The binder covers a surface built from a short helical stretch, several β-strands and the loops between them, where a hydrophobic patch lies beside basic side chains and accessible backbone. The target is a liver-like fatty acid-binding protein from Diabrotica, or possibly one domain of it, and the binder is a nanobody. None of these designs has been made or assayed, so structures and binding effects alike are predictions.

Target: MIPSGSYTVSDKGTFQDYLKAIGYSGDVVIFTLDVIHDGDRFTINEKHGDRVKSTTFTVGEEFDEIIMGKPVPSMASIDNDTLTIKNGDTTKTFTVTPTGLEILYKTQNASGTLIFKKD

Starting nanobody: QVQLQESGGGLVQAGGSLRLSCAASGNISRISFMGWYRQAPGKEREFVAGIDVFFGMLYADSVKGRFTISRDNAKNTVYLQMNSLKPEDTAVYYCAVFVASSTTGGNNKAYWGQGTQVTVSS

Predicted complex (target, then binder):
């Protein structure tokens, strides 16, 4: 189970290459995740400066996540303390590490990992 | 409530350039995405270019190398520099701004401009 708390990007890992492979240019900013949950209900805030993207969901219940200005039907699941969110054809998998967490982003033809330390 | 002010459209010859701008005002403190979509007559609205606050800039394949998106954070304004315009770029261009809600139970909100016509004559 991912501990509730604050996590800050500590290593961009292969994530910059993943973003380039799916069409992004420019540098990923260093940002913070707030992970907040009670049971199966989660709120994840991505924060940089005064900018916040907030996503709230219940595991097993369909929700919309706004991606590039459009709602994308999404579903979250938990298996062996790993949280996976499916956004259309893309997945994000949150895995606890000794120093924080990592997120594996994956699509049909590309993947990349972004690494966070617990604050 | 967010208000969007679009400008910069018009008529241009093929090979020419236009610069679109979109200024966001009102309750804008939590903008996470600013970008442009377009819709030609009889077609679905399609993505053109955008800036994700966290992940950077993204372009549709049809405009890569010709269009450049940029942002002025102090003015909460996004710009689309459109170079080497083709008749196929003729469309109504819509600014899109995504504003994240608070940290609790909120929905992210998308705001759309009213659109600005871009016409590229051959």
């Amino acid at each position: 189970m991912i501990p509730s708390g604050s996590y800050t990007v500590s290593d961009k890992g292969t994530f910059q290459d993943y973003l380039k492979a799916i069409g992004y240019s420019g540098d990923v900013v260093i940002f913070t995740l707030d992970v907040i949950h009670d049971g199966d209900r989660f709120t994840i805030n991505e924060k940089h400066g005064d900018r916040v993207k907030s996503t709230t969901f219940t595991v097993g219940e369909e929700f919309d996540e706004i991606i590039m200005g459009k709602p994308v039907p999404s579903m979250a699941s938990i298996d062996n303390d790993t949280l996976t969110i499916k956004n259309g054809d893309t997945t994000k998998t949150f895995t606890v590490t000794p120093t924080g967490l990592e997120i594996l982003y994956k699509t049909q033809n590309a993947s990349g990992t972004l690494i966070f330390k617990k604050d | 409530q967010v208000q969007l002010q679009e400008s910069g459209g018009g008529l241009v010859q093929a090979g020419g350039s236009l610069r679109l701008s979109c200024a966001a005002s009102g309750n804008i403190s939590r903008i996470s995405f600013m970008g442009w979509y377009r819709q030609a007559p009889g077609k679905e609205r399609e993505f053109v270019a955008g800036i994700d606050v966290f992940f950077g800039m993204l372009y549709a394949d049809s405009v890569k190398g010709r269009f450049t998106i940029s942002r002025d954070n102090a003015k909460n304004t996004v710009y689309l520099q459109m170079n080497s315009l083709k008749p196929e770029d003729t469309a109504v261009y819509y600014c899109a701004v995504f504003v994240a809600s608070s940290t609790t139970g909120g929905n992210n909100k998308a705001y759309w401009g009213q659109g600005t016509q871009v016409t590229v004559s051959s």

Numbering runs sequentially along each chain, not by an antibody scheme. At the outset, CDR2 sets F54 against target V29, F31 and E46 to H48, and F55 against target F15, L19, Y24 and F31. CDR1 reaches target R51 and M68, framework Y37 and F47 also meet that methionine, and CDR3 lies along target K53, S54 and I66. Each round modifies the working design, the best nanobody so far.

The first round makes D52K/F98I. Binder D52, in CDR2, only grazes target Y24, while F98, in CDR3, rests on target I66. After these substitutions, the binder is predicted to bind far more loosely, and they are dropped. No reliable pose emerges. Added positive charge may suit this partly basic surface poorly, but the two effects cannot be separated.

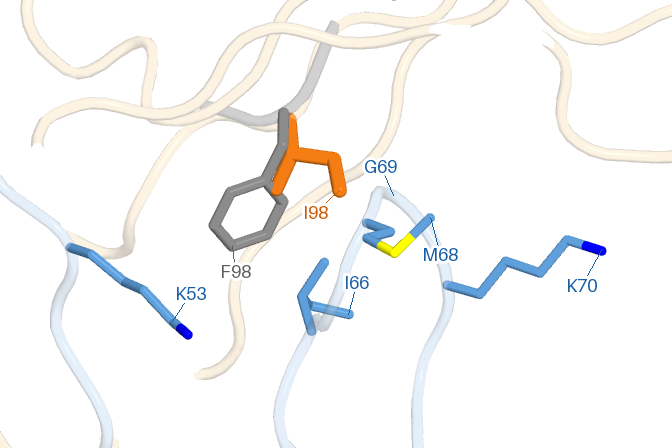
F98I laid onto the earlier pose near target K53, I66 and M68, with the old side chain gray, the new one orange and target residues blue. The close-ups each come from a single predicted structure, whose polar contacts are dashed; the text follows the consensus of the predictions, so the two can differ.

Next comes S29N/G105Y, where CDR1's S29 brushes target D50 and CDR3's G105 brushes target T56. With this pair, the complex is expected to form far less readily, so the starting design stays. The model finds no convincing placement, leaving no contacts to explain the loss.

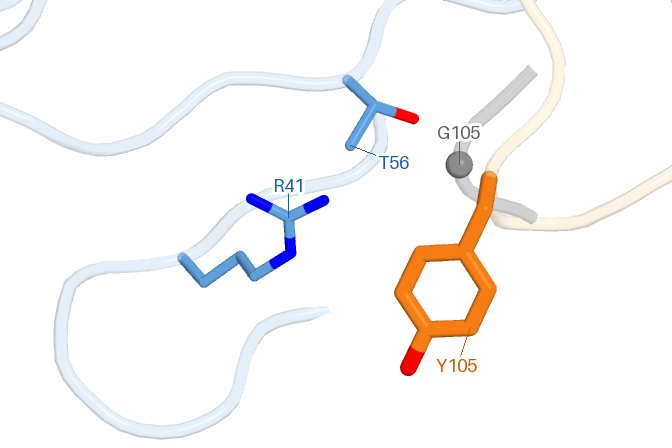
G105Y with target R41 and T56.

Round three makes F98E, replacing the ring that lies on target I66. Taken alone, this variant is predicted to bind more tightly, and it becomes the working design. E98 still touches I66 and adds a salt bridge to target K53. Binder N108 gains a backbone hydrogen bond with target S54, though F55 loses target F31. Glutamate probably fits because its methylenes preserve some packing while its carboxylate answers the lysine.

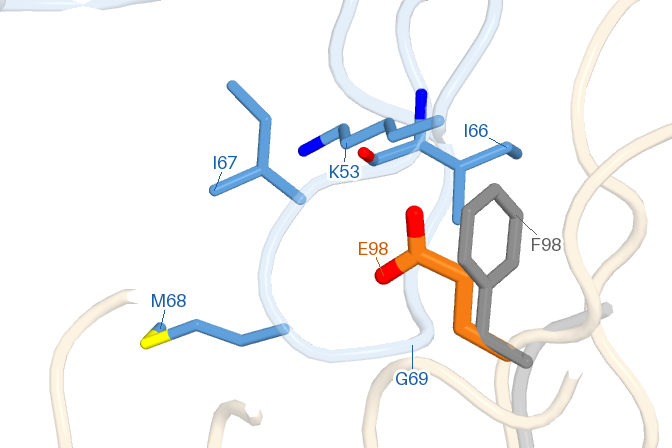
F98E among target K53, I66, M68 and G69.

In F55V/N107S, binder F55 starts out against target F15, L19, Y24 and V28, and N107 leans on target T56 and bonds to its backbone. Incorporating both leaves predicted affinity about the same, and the pair is not kept. Valine retains all those partners but V28, and serine keeps the hydrogen bond. A smaller hydrophobic side chain apparently suffices for the helical patch.

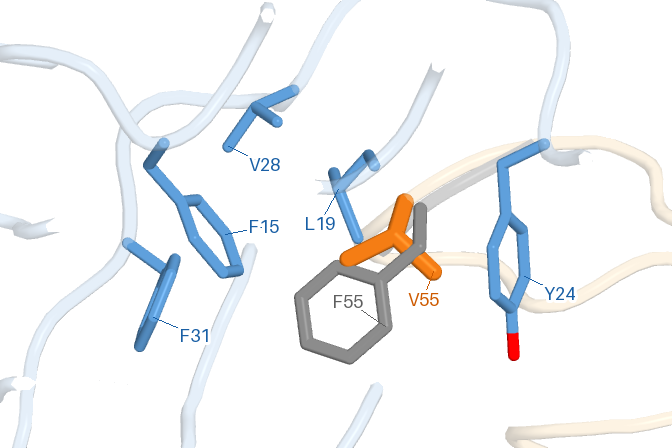
F55V against target F15, L19, Y24 and V28.

Round five combines N107S/N108D in CDR3. N107 contacts target T56, while N108 touches target K53 and I66 and bonds to the backbone of S54. After the change, the modelled binder holds tighter, and both substitutions go forward. The hydrogen bonds persist and D108 leaves I66, while binder G106 gains a bond to T56 and F54 reaches K53. The loop may settle better along the strand, with an acid now beside the lysine, but neither substitution can claim the gain alone.

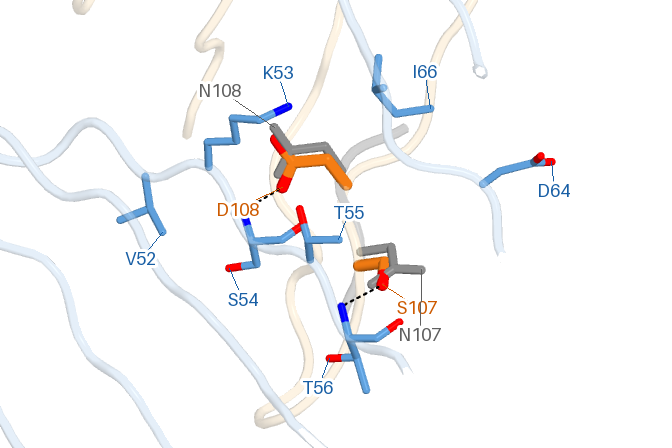
N107S/N108D along target V52 to T56.

I31P/F33W turns to CDR1, where the backbone of I31 bonds to target R51 and F33 covers target M68 and G69. With both substitutions, the complex is predicted to form more readily, and this becomes the working design. P31 scarcely meets R51, and W33 covers the same loop as before. Binder E98 gains a bond to the M68 backbone, and R30 forms a salt bridge with target D50, although it also nears the like-charged R51. Proline may stiffen CDR1, or the larger ring may seat the target loop better.

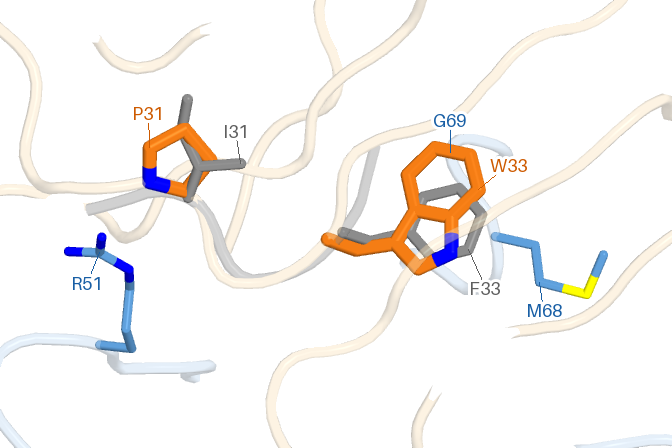
I31P/F33W with target R51, M68 and G69.

Round seven tries P31Q/V53M. Both old residues meet target R51, the proline only faintly. The variant is computed to bind far less tightly than the working design and is discarded. It docks differently, with Q31 on target V29 and H48, and M53 in the helical patch that binder F55 had occupied. These contacts presumably fail to make up for the original arrangement.

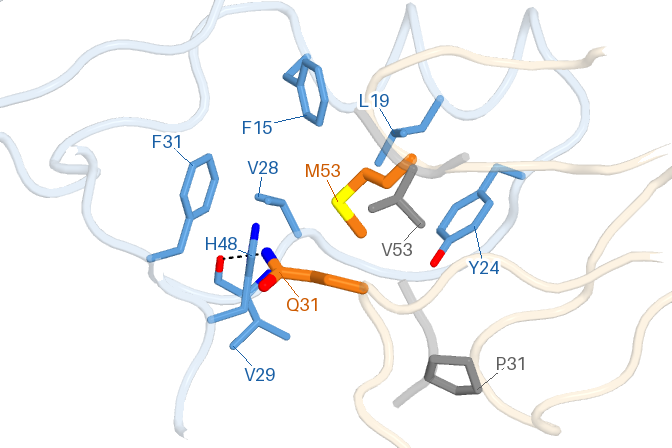
P31Q/V53M near target F15, L19, Y24, V29 and H48, with the old binder laid onto the new pose.

S107N restores asparagine where the binder's serine bonds to the backbone of target T56. Incorporating it makes little difference to predicted affinity, so serine stays. Asparagine forms the same bond, suggesting that either small polar residue serves and that serine alone does not explain round five.

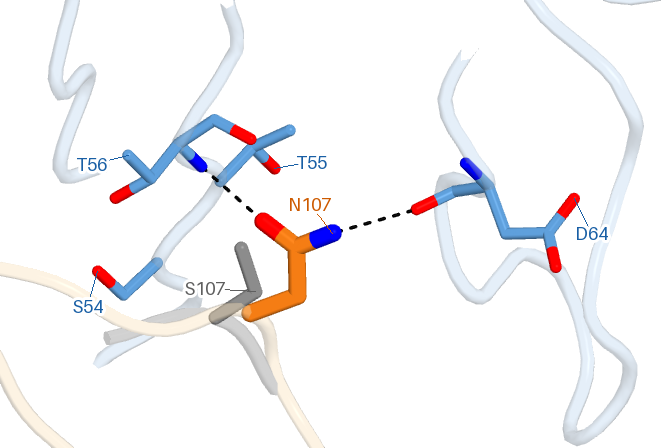
S107N beside target S54, T55 and T56.

D108N reverts the neighbouring aspartate, which lies against target K53 and bonds to target S54. Afterwards the binder is expected to bind much as before, and D108 is retained. Asparagine keeps those contacts and adds a bond to the backbone of target V52, while binder E98 loses its salt bridge. A negative charge at 108 thus looks dispensable.

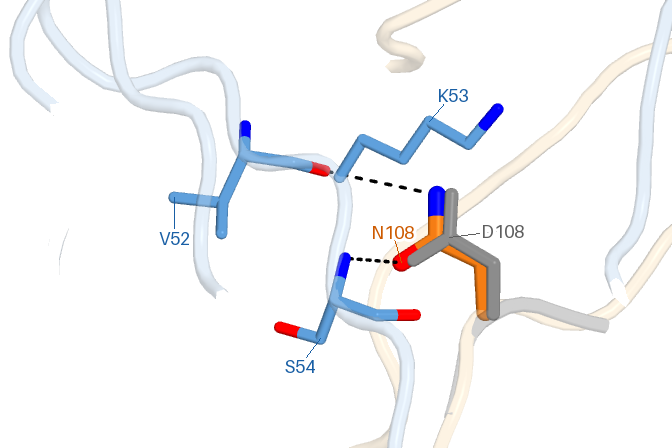
D108N with target V52, K53 and S54.

Round ten makes P31Q/F54T. Binder P31 grazes target R51, whereas F54 pairs its backbone with target V29 and nestles among F31, E46, K47, H48 and K53. If the binder takes both, the modelled complex forms far less readily, and neither is kept. The pose changes, with T54 touching only target F31 and E46, and Q31 again on V29 and H48. Losing the ring is a plausible cause, but glutamine at 31 has now accompanied two altered poses and may share the blame.

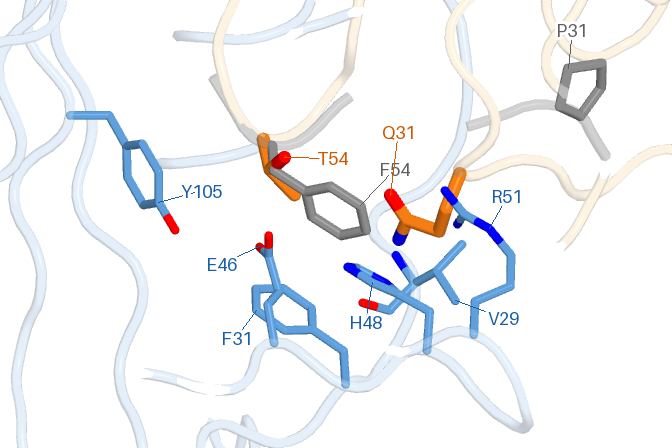
P31Q/F54T near target V29, F31, E46 and H48, with the old binder laid onto the new pose.

P31L/D108R changes the same proline beside target R51, along with the aspartate on target K53 and S54. This variant is predicted to bind far less tightly and is set aside. The nanobody shifts. L31 hardly touches R51, R108 meets K53 but loses the bonds to S54, and binder R30 comes off target D50 and R51. Repulsion between arginine and lysine may unseat CDR3, though the leucine could contribute.

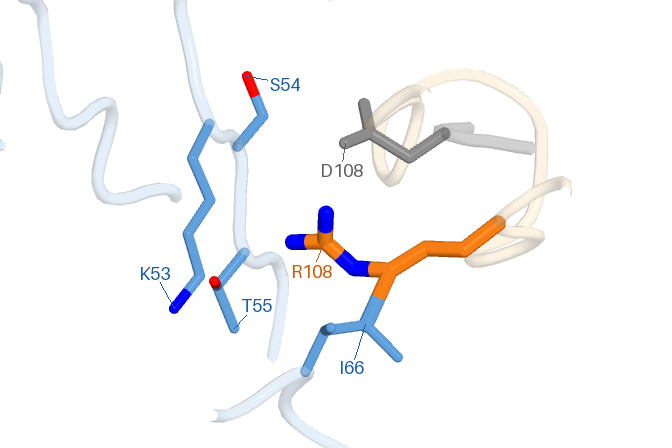
D108R near target K53, S54 and I66, with the old binder laid onto the new pose.

In P31Y/L58M, the proline at the edge of target R51 is replaced together with CDR2's L58, which sits on target G23, Y24 and M68. Incorporating them leaves computed affinity essentially unchanged, and the working design stands. M58 keeps the leucine's partners and Y31 lies against R51. Binder S29 gains a backbone bond to R51 as R30 loses its salt bridge, so gains and losses may cancel.

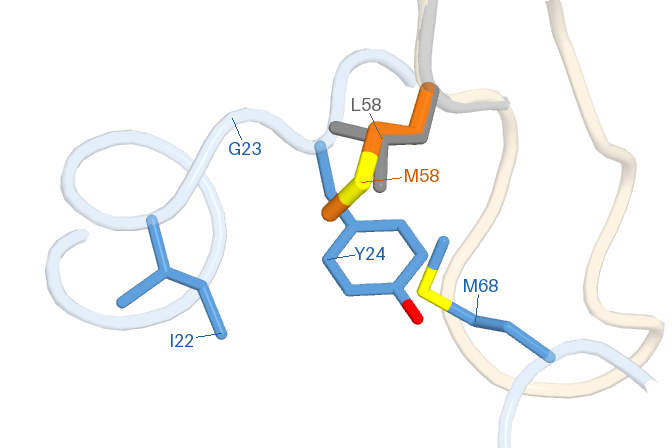
L58M among target G23, Y24 and M68.

Round thirteen makes G105I, at a CDR3 glycine whose backbone now bonds to target T56. After this substitution, predicted binding is far looser, so glycine stays. I105 loses the bond and merely skims target T43 and T56. Further off, binder E98 loses its bonds to the backbone of target M68 and G69, and W33 leaves G69. The loop probably needs glycine's small size or conformational freedom, which would also fit round two.

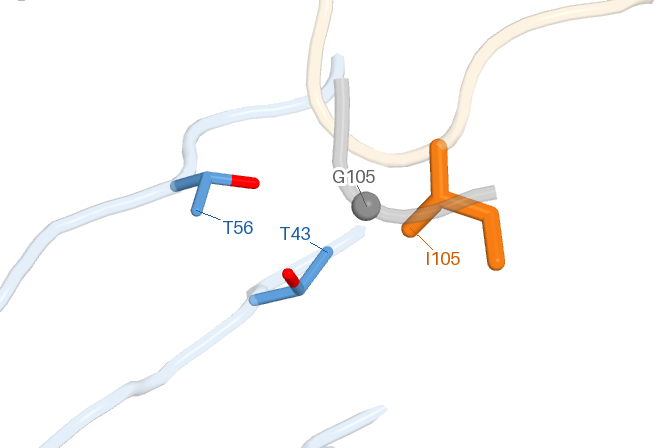
G105I beside target T43 and T56.

G56L/L58G exchanges two CDR2 residues. G56 lightly touches target Y24 and S25, and L58 spans target G23, Y24 and M68. With the exchange, the complex is expected to form far less readily, and it is not carried forward. Without a trustworthy pose, one can only suspect crowding at 56, lost packing at 58, or both.

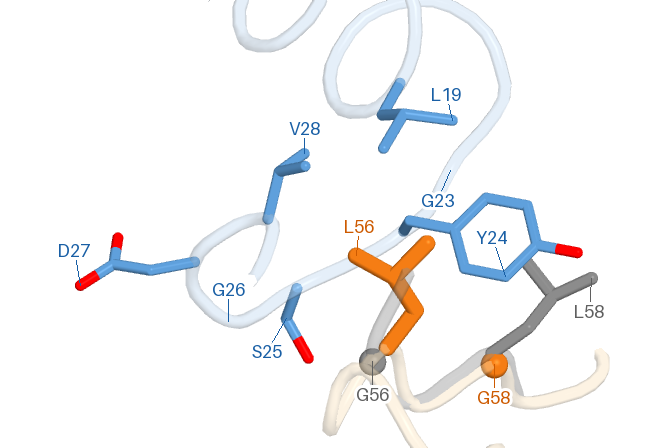
G56L/L58G laid onto the earlier pose near target G23, Y24 and S25.

Round fifteen brings W33F/M57T. Binder W33 covers target M68 and G69, and M57 pairs backbone to backbone with target S25. The variant is modelled as binding less tightly than the working design and is dropped. F33 keeps the same partners and T57 even adds a bond to S25, but binder E98 loses its hydrogen bonds to M68 and G69. Tryptophan may help hold that loop against the glutamate.

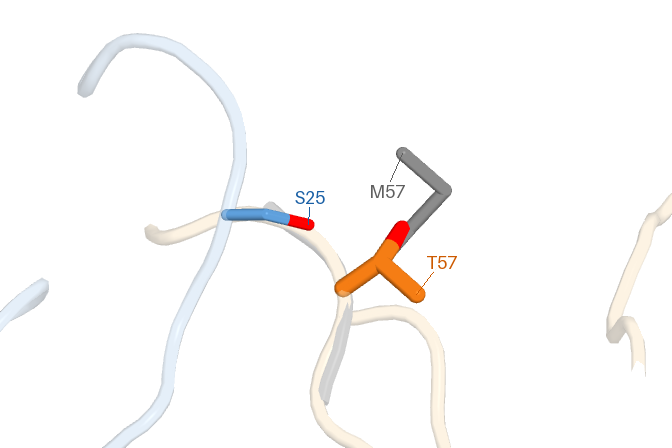
M57T with target S25.

D108E lengthens the binder acid that touches target K53 and bonds to target S54. Incorporating it has little effect on predicted affinity, and aspartate remains. Glutamate preserves those contacts and also reaches target I66. Every tolerated residue here keeps the S54 bonds, which seem to matter more than side-chain length.

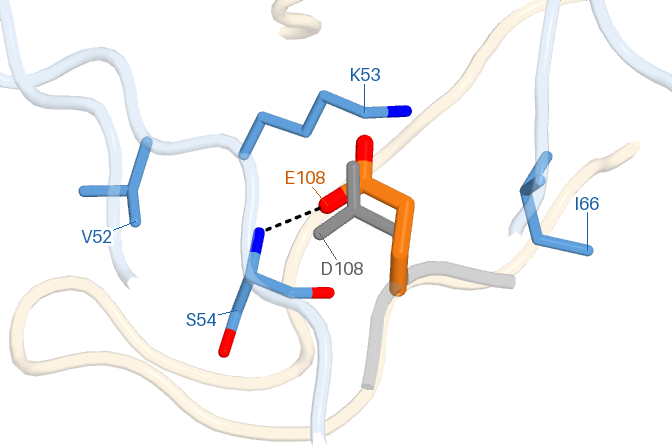
D108E near target K53, S54 and I66.

W33F/M57I again alters the ring on target M68 and G69 and the residue paired with target S25. After these substitutions, the binder is predicted to bind more loosely, and neither is adopted. The direct contacts survive, yet binder E98 again loses its bonds to the loop backbone. The same loss with two different residues at 57 points toward W33F, although no variant isolates it.

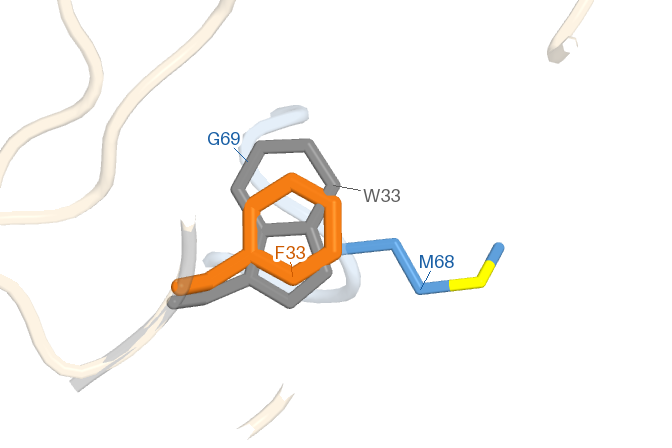
W33F over target M68 and G69.

G105R/S107I replaces two CDR3 residues that both hydrogen-bond to target T56. With this pair, the computed complex forms far less readily, and the working design is unchanged. Both bonds vanish, R105 and I107 only brush target D64 and P71 respectively, and binder E98 loses its bonds to the target backbone. The bulkier side chains seem to pull the loop off its strand.

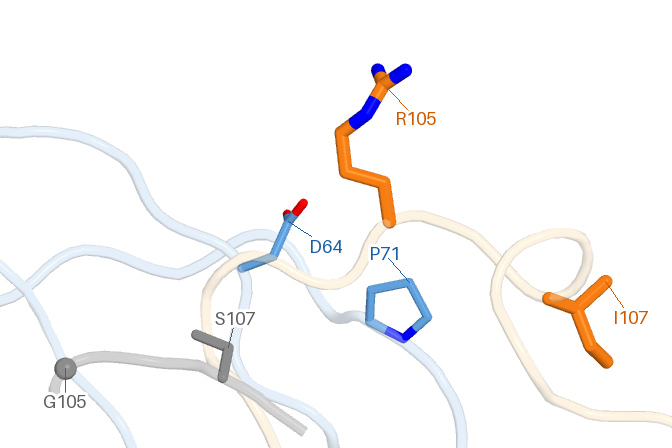
G105R/S107I near target D64 and P71, with the old binder laid onto the new pose.

The best design overall is the one reached in round six, carrying I31P/F33W/F98E/N107S/N108D. It is predicted to bind far better than the starting nanobody, and its interface is modelled with confidence.

Final nanobody: QVQLQESGGGLVQAGGSLRLSCAASGNISRPSWMGWYRQAPGKEREFVAGIDVFFGMLYADSVKGRFTISRDNAKNTVYLQMNSLKPEDTAVYYCAVEVASSTTGGSDKAYWGQGTQVTVSS

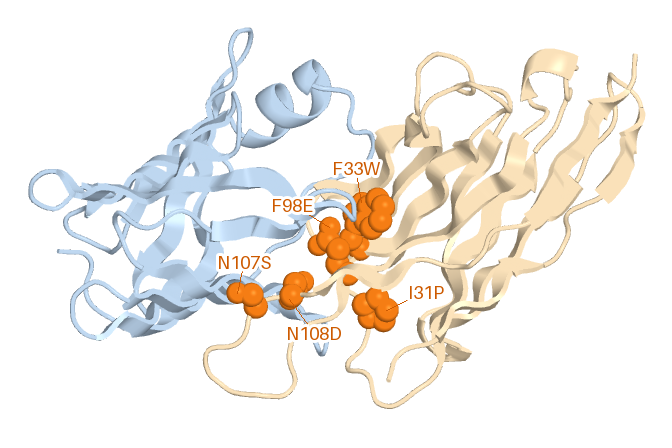
The whole final complex, with the target pale blue, the binder pale orange and the side chains that differ from the start as orange spheres.

The predictions favor a binder that combines hydrophobic packing from CDR2 with polar contacts from CDR3. The clearest preference is glutamate at 98, which meets target K53, I66 and the backbone of M68 and G69. Tryptophan at 33 appears to support that arrangement, with framework Y37, F47 and W112 gathered around target M68 to K70. Along target S54 to T56, the models favor glycine at binder position 105, serine or asparagine at 107, and aspartate, asparagine or glutamate at 108.

In CDR2, they favor keeping the aromatic F54 and hydrophobic residues at 55 and 58, where valine and methionine respectively are tolerated. Proline or tyrosine serves at 31. The firmest thing to avoid is bulk at 105. On the weaker evidence of paired substitutions, the predictions also disfavor positive charge at 52 or 108, glutamine at 31, a smaller ring at 33, and stripping the large side chains from 54 or 58.